# Nanobody replacements against a Nocardioides winged helix-turn-helix protein

The starting design was a nanobody (VHH) modelled against a winged helix-turn-helix domain-containing protein from Nocardioides.

Target sequence, possibly a single domain: MDGVDPFDGHVWTLASGGDGILEVNAVRFDPATCRVWVDLEERPRLPPKQARMLGYLMANAGRVVSREELMLRVWRHRTWTSTKTVDVHVQWLRRSLGDTAEPRRFLTTVWGRGYRFELGTAPTTATAP

Starting nanobody: QVQLQESGGGLVQAGGSLRLSCAASGTLDDFLVTGWYRQAPGKERELVAGILLNNLANYADSVKSRFTISRDNAKNTVYLQMNSLKPEDTAVYYCAALDVLTLRWDYWGQGTQVTVSS

Folding the sequences together gives this model.
Amino acid sequence: MDGVDPFDGHVWTLASGGDGILEVNAVRFDPATCRVWVDLEERPRLPPKQARMLGYLMANAGRVVSREELMLRVWRHRTWTSTKTVDVHVQWLRRSLGDTAEPRRFLTTVWGRGYRFELGTAPTTATAP
Amino acid sequence: QVQLQESGGGLVQAGGSLRLSCAASGTLDDFLVTGWYRQAPGKERELVAGILLNNLANYADSVKSRFTISRDNAKNTVYLQMNSLKPEDTAVYYCAALDVLTLRWDYWGQGTQVTVSS
């Protein structure tokens, strides 16, 4: 079966002046500047924690990331009494991306497990050489 | 503090192959991207290959189809297989990593020389 890779191998780009720019689904994110675009339209620059969390989730797109993993990898907390700060930051990140209505386009809650950045169904338009 | 150490550079004839390794002293999961930069004399550093946490990779146009990046999380090691080498691939190759927290390329190896003779 000749299945077509829905992202055609372009989940991030190498660009002059913008090394390590991530592109997943309809989101383009530049870690160096914390600039983000949704559907090729630039949105306000992300605050630092939202940027870190977005980068981590996009780099793990398609995989469910637990709240505990986010605490360890984004917050660098090895022990905690609550993971509620993760939920709050996901809510803020959803607002920043315009991902505020169900069904979510980008940031899905996988109940009982964590969060997933959705791979989407087609490559973004930012794949030009 | 995490350190990156390259190995596998050397002198090779045009058309030949080399495999570079980059061993990290800690987990690769702390990096959004792990990859390879190169710098030829008198040129700026350029990112030639990078690999994400979900193992998706991308390449500079100049090395596409000839270079392959891969990673082995159990060994905390990233590899660059370089095939069909050309004299213009001659450079110092640096392993580098983009830190999850700072969102900058904060981690760099010492570099390994690759020289491709015609």
């Amino acid at each position: 079966m000749d299945g077509v890779d829905p992202f055609d191998g372009h989940v991030w780009t190498l660009a002059s002046g913008g090394d390590g720019i991530l592109e997943v689904n309809a989101v383009r994110f530049d870690p160096a500047t914390c600039r983000v675009w949704v559907d090729l339209e630039e949105r306000p620059r992300l605050p630092p924690k939202q940027a870190r969390m977005l980068g981590y989730l996009m780099a793990n797109a398609g995989r469910v990331v637990s709240r505990e993993e986010l605490m360890l990898r984004v917050w660098r907390h090895r022990t905690w009494t609550s993971t509620k700060t993760v939920d709050v930051h996901v809510q803020w990140l959803r607002r920043s991306l315009g991902d505020t209505a169900e069904p979510r386009r980008f940031l899905t809650t996988v109940w009982g497990r964590g969060y997933r950045f959705e791979l989407g169904t087609a490559p973004t338009t930012a794949t030009a050489p | 503090q995490v350190q990156l150490q390259e190995s596998g550079g050397g002198l090779v004839q045009a058309g030949g192959s080399l495999r570079l390794s980059c061993a990290a002293s800690g987990t690769l999961d702390d990096f959004l991207v792990t990859g390879w930069y190169r710098q030829a004399p008198g040129k700026e550093r350029e990112l030639v290959a990078g690999i994400l946490l979900n193992n998706l990779a991308n390449y500079a146009d100049s090395v596409k189809s000839r270079f392959t990046i891969s990673r082995d999380n159990a060994k905390n090691t990233v590899y660059l297989q370089m095939n069909s080498l050309k004299p213009e691939d001659t450079a110092v190759y640096y392993c580098a990593a983009l830190d999850v927290l700072t969102l900058r390329w904060d981690y760099w190896g010492q570099g390994t020389q690759v020289t491709v003779s015609s």

Numbering runs sequentially along each chain, without an antibody scheme. The nanobody's CDR1 lay against target Gly55 and Tyr56 and formed salt bridges with Arg73. CDR2 reached from target Val11 and Trp12 to the helix end at Ala59 and Asn60, while CDR3 covered Pro31, Arg52 and Arg76. Framework residues met target Leu14 and Asp19.

All structures and binding outcomes here are predictions, untested by experiment. Each trial was compared with the baseline, the best design up to that point.

## Trial 1: leucine 32 to glutamine

Binder Leu32, in CDR1, rested against target Gly55 and Tyr56. The glutamine variant's predicted affinity sank far below the baseline, and no reliable pose emerged. A helix face exposed by glycine probably suits a hydrocarbon side chain better than an amide that needs hydrogen-bond partners. Leucine stayed.

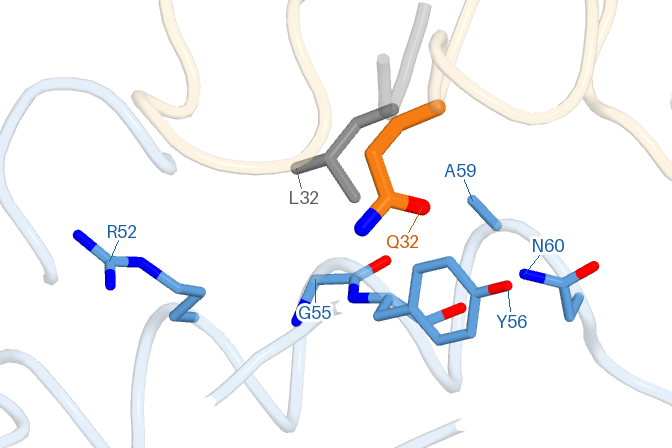
Leucine 32 to glutamine near target Gly55 and Tyr56, with the old side chain gray, the new one orange and target residues blue. Here and below, any dashes link polar atoms that lie close in one sampled model; the text goes by what most predictions agree on, which may be fewer bonds.

## Trial 2: isoleucine 51 to phenylalanine

Binder Ile51, in CDR2, only grazed target Trp12. With phenylalanine, the binder was predicted to hold the target far less firmly, and its placement became uncertain. So faint a contact cannot explain this. The position usually faces into the nanobody, where a ring might distort CDR2. Isoleucine was retained.

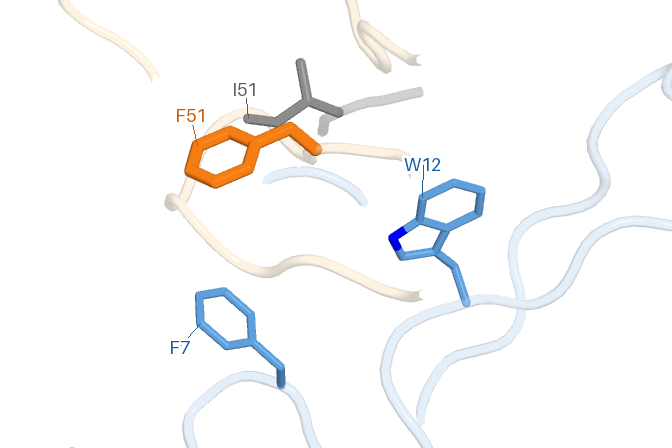
Isoleucine 51 to phenylalanine, with target Phe7 and Trp12.

## Trial 3: leucine 101 to isoleucine

Binder Leu101, in CDR3, contacted target Val74 and Arg76 and hydrogen-bonded through its backbone to Arg52. Isoleucine appeared to boost predicted binding and entered the baseline. It preserved those interactions and added packing against Arg52, perhaps because branching nearer the backbone fitted the arginine's aliphatic stem.

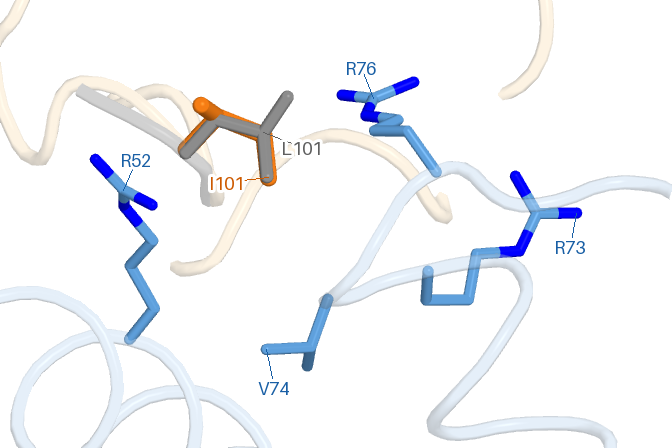
Leucine 101 to isoleucine among target Arg52, Val74 and Arg76.

## Trial 4: threonine 27 to asparagine, asparagine 54 to leucine, isoleucine 101 to proline

Binder Thr27, in CDR1, brushed target Arg73. Asn54, in CDR2, lay against target Ala59 and Asn60 and hydrogen-bonded to the Ala59 and Ala61 backbones, while Ile101 bonded to target Arg52. The replacements produced much looser predicted binding, without a dependable pose, and were dropped. Leucine lacks asparagine's amide and proline constrains the backbone, but their effects were not separated.

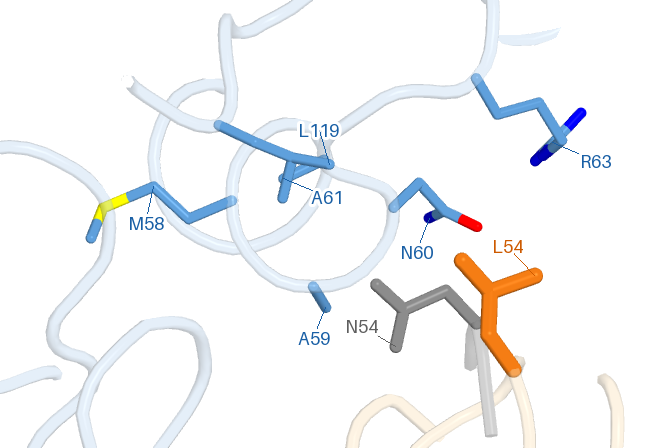
Asparagine 54 to leucine beside target Ala59, Asn60 and Ala61.

## Trial 5: valine 33 to isoleucine

Binder Val33, in CDR1, touched target Trp12. With isoleucine, binding would probably be improved, and this variant became the baseline. Ile33 reached target Gly20 and Leu22 as well as Trp12, and binder Leu52 also gained contact with Leu22. The extra carbon seemed to fill out a hydrophobic cluster.

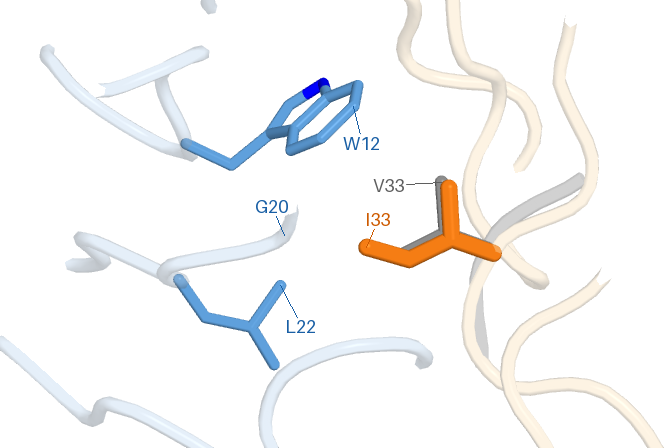
Valine 33 to isoleucine near target Trp12, Gly20 and Leu22.

## Trial 6: aspartate 30 to tryptophan, leucine 56 to arginine, aspartate 99 to tyrosine

In this baseline, binder Asp30 (CDR1) formed salt bridges with target Arg73 and Arg76. Leu56 (CDR2) touched target Val11 and made a backbone hydrogen bond to Trp12, while Asp99 (CDR3) skimmed target Arg76. The variant's predicted affinity rose above the baseline, and all three replacements were carried forward.

Trp30 lay against target Leu72, Arg73 and Arg76. Arg56 kept the Val11 contact and bonded to the target's His10 backbone. Tyr99 remained marginal, and binder Leu32 gained target Ala59. Broad aromatic packing may have outweighed exposed salt bridges, though no replacement could be credited individually.

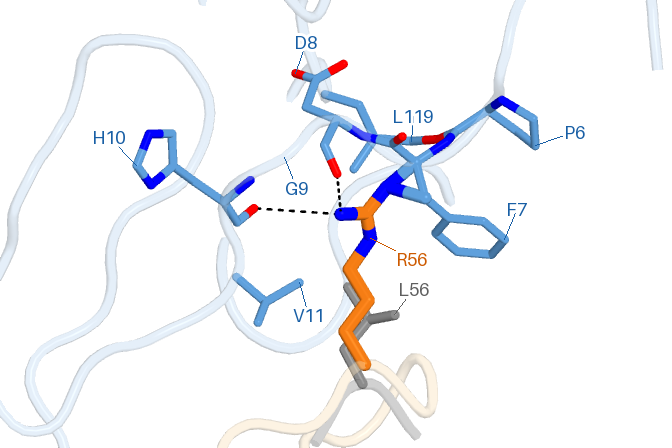
Leucine 56 to arginine beside target His10 and Val11.

## Trial 7: aspartate 29 to glutamine, tryptophan 30 to lysine, isoleucine 33 to threonine

In CDR1, binder Asp29 paired with target Arg73, Trp30 covered Leu72 and the neighboring arginines, and Ile33 met Gly20 and Leu22. With these replacements, the modelled binder held far less firmly and had no trustworthy pose. Removing an acid, placing lysine near arginines and making a hydrophobic contact polar could each have contributed. None was kept.

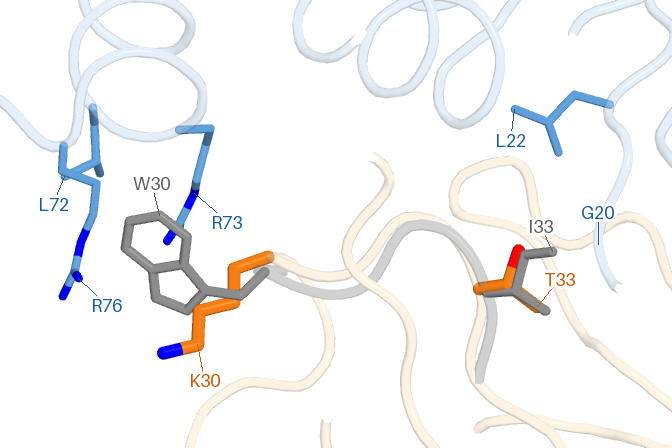
Tryptophan 30 to lysine and isoleucine 33 to threonine, overlaid on the earlier pose with target Gly20, Leu22, Leu72, Arg73 and Arg76.

## Trial 8: glycine 50 to alanine, tyrosine 99 to phenylalanine, leucine 103 to isoleucine

Binder Gly50 (CDR2) and Tyr99 lightly touched target Trp12 and Arg76, respectively. Leu103 (CDR3) nestled against target Pro31, Ala51 and Arg52. These conservative replacements appeared to compromise predicted binding severely, leaving the pose unresolved, and were discarded. Crowding at position 50 or altered branching at 103 was plausible, but neither was isolated.

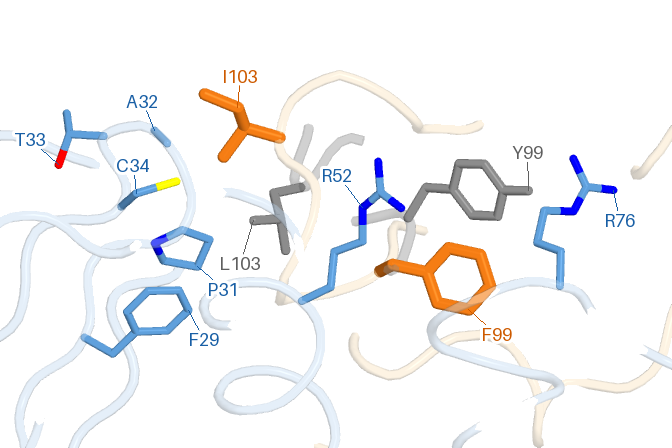
Leucine 103 to isoleucine and tyrosine 99 to phenylalanine, overlaid on the earlier pose with target Pro31, Arg52 and Arg76.

## Trial 9: asparagine 58 to glycine

Binder Asn58, in CDR2, leaned on target Trp12 and hydrogen-bonded to its backbone. Glycine produced roughly equivalent predicted binding, so the baseline stood. Only glancing contacts with target His10, Val11 and Trp12 remained, suggesting that the hydrogen bond contributed little overall.

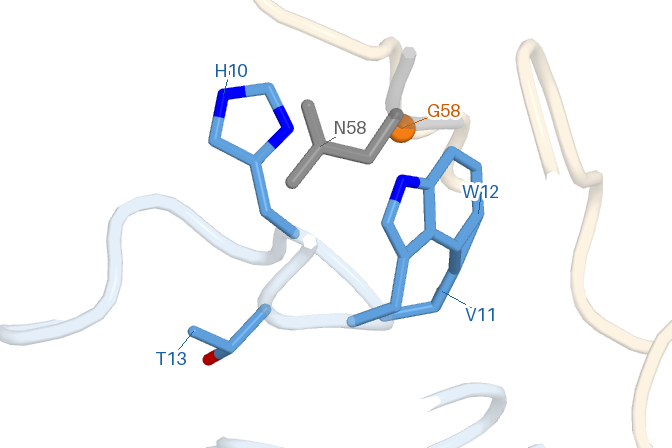
Asparagine 58 to glycine beside target His10, Val11 and Trp12.

## Trial 10: asparagine 58 to phenylalanine, valine 100 to glutamine, isoleucine 101 to methionine

Binder Asn58 bonded to target Trp12, Val100 (CDR3) touched target Tyr56, and Ile101 engaged target Arg52 and Arg76. With these replacements, binding would probably be badly compromised, and they were set aside.

Phe58 met target Trp12 and Leu14, Gln100 added a bond to the target's Arg73 backbone, and Met101 contacted Arg52 and Arg76. Binder Asp29 gained a backbone bond to Arg73, while binder Leu47 lost target Asp19. These contacts did not explain so large a decline.

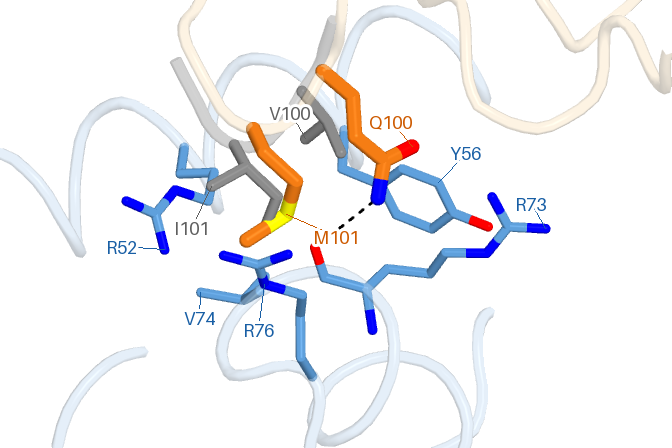
Isoleucine 101 to methionine and valine 100 to glutamine near target Arg52, Tyr56, Arg73 and Arg76.

## Trial 11: tyrosine 99 to glutamate

Binder Tyr99 made only fleeting contact with target Arg76. The glutamate variant's affinity probably fell below the baseline, so tyrosine stayed. Glu99 formed no lasting target contact despite the nearby positive charge. Tyrosine may have supported the loop's shape, although the contacts left the reason open.

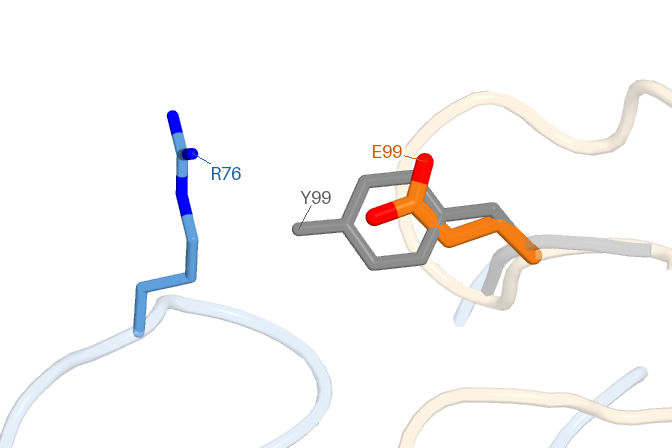
Tyrosine 99 to glutamate, with target Arg76.

## Trial 12: glycine 50 to methionine, asparagine 54 to leucine, leucine 103 to valine

Binder Gly50 sat near target Trp12, Asn54 bonded to the Ala59 and Ala61 backbones, and Leu103 contacted Pro31, Ala51 and Arg52. The variant was predicted to grip much less firmly, with no credible pose, and was not adopted. Added bulk, a missing amide or a shortened hydrophobic side chain could have been responsible.

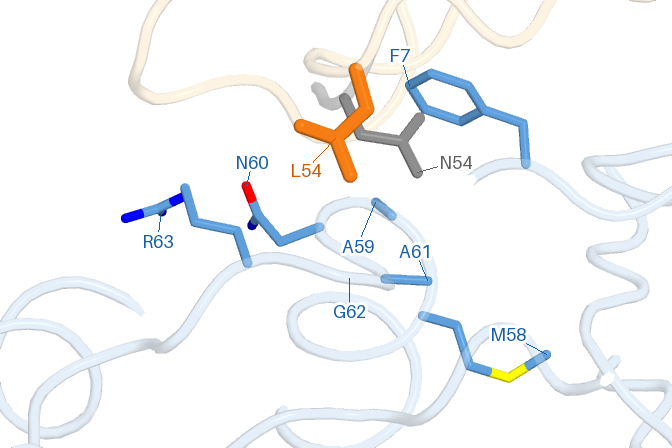
Asparagine 54 to leucine, overlaid on the earlier pose with target Ala59, Asn60 and Ala61.

## Trial 13: asparagine 54 to glutamine, arginine 56 to serine, leucine 103 to threonine

Binder Asn54 engaged the target's helix end, Arg56 reached His10 and Val11, and Leu103 lay against Pro31, Ala51 and Arg52. The replacements appeared to weaken predicted binding sharply and gave no convincing pose, leaving the baseline unchanged. Glutamine kept the amide but might have misplaced it, while serine and threonine probably offered too little reach.

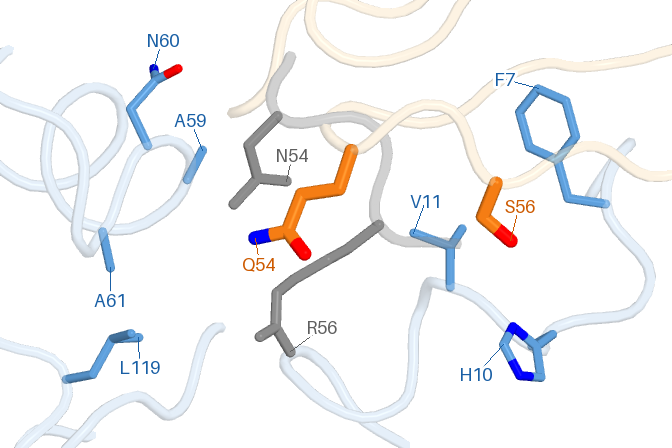
Asparagine 54 to glutamine and arginine 56 to serine near target His10, Val11, Ala59 and Ala61.

## Trial 14: tyrosine 59 to glutamine

Binder Tyr59, at the end of CDR2, grazed target Trp12 and Leu14. Glutamine produced about the same predicted binding and was not carried forward. It still brushed Leu14, consistent with a peripheral position where the ring mattered little.

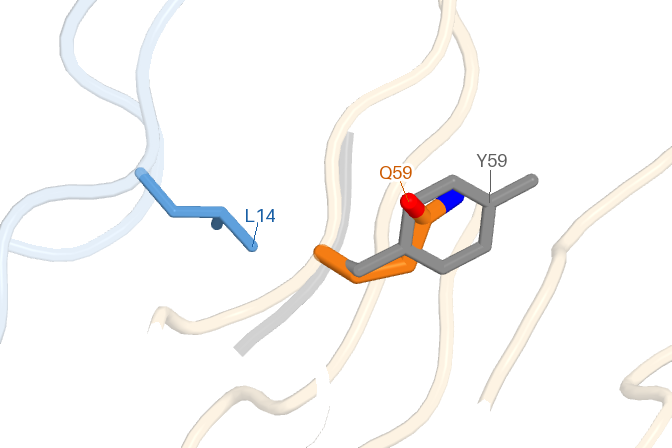
Tyrosine 59 to glutamine beside target Leu14.

## Trial 15: asparagine 54 to arginine, asparagine 58 to aspartate, isoleucine 101 to proline

Binder Asn54 hydrogen-bonded to target Ala59 and Ala61, Asn58 to Trp12, and Ile101 to Arg52. With these replacements, binding would probably be greatly impaired, and no pose could be trusted. Arginine might have crowded the helix end, aspartate added a charge, and proline might have bent CDR3, but the cause remained unassigned. The baseline stood.

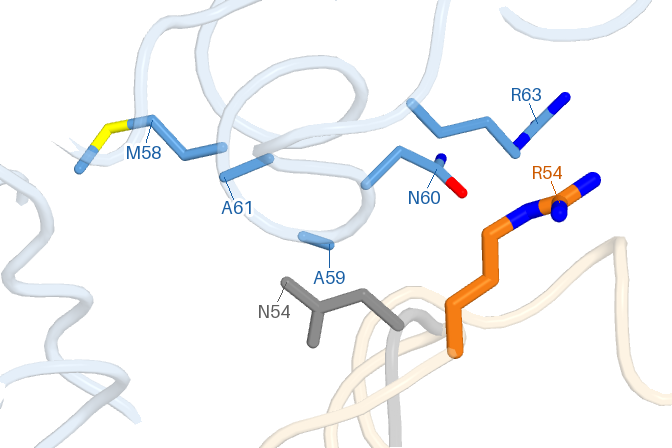
Asparagine 54 to arginine, overlaid on the earlier pose with target Ala59, Asn60 and Arg63.

## The resulting design

The best design came from trial 6 and carried Trp30, Ile33, Arg56, Tyr99 and Ile101. Its predicted binding was far better than the start's, and its interface was modelled with confidence.

Final sequence: QVQLQESGGGLVQAGGSLRLSCAASGTLDWFLITGWYRQAPGKERELVAGILLNNRANYADSVKSRFTISRDNAKNTVYLQMNSLKPEDTAVYYCAALYVITLRWDYWGQGTQVTVSS

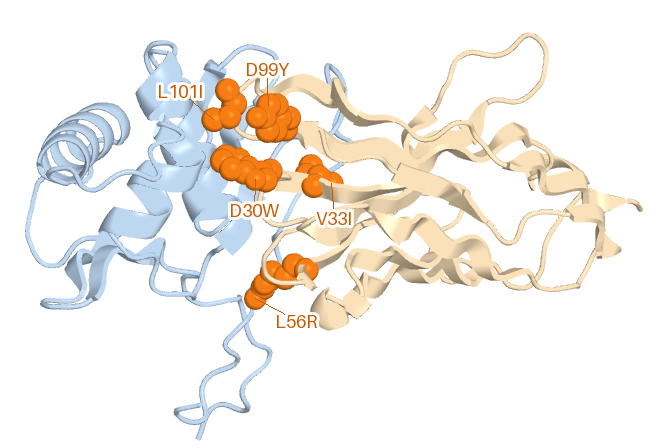
The whole final complex, with the target pale blue, the binder pale orange and side chains that differ from the start as orange spheres.

## What this target wants from a binder

The predictions favored closely fitted hydrophobic side chains: binder Leu32 against target Gly55 and Tyr56, Ile33 against Gly20 and Leu22, and Ile101 beside Arg52 and Arg76. Single replacements supported each. Binder Leu52, Leu53, Leu98 and Val100 extended this nonpolar surface but were never tested individually.

Near target Arg73 and Arg76, the favored design combined binder Asp29's salt bridge with Trp30's broad ring. Binder Asn54 and Arg56 supplied hydrogen bonds to the target backbone, and Leu103 covered target Pro31. Every variant altering position 54 or 103 fared far worse in prediction, though always with other replacements present.

The predictions argued against glutamine at binder position 32, phenylalanine at 51 and glutamate at 99. Enlarging Gly50 and placing proline at 101 were suspect only in combinations. Positions 58 and 59 tolerated glycine and glutamine, respectively, without predicted gain.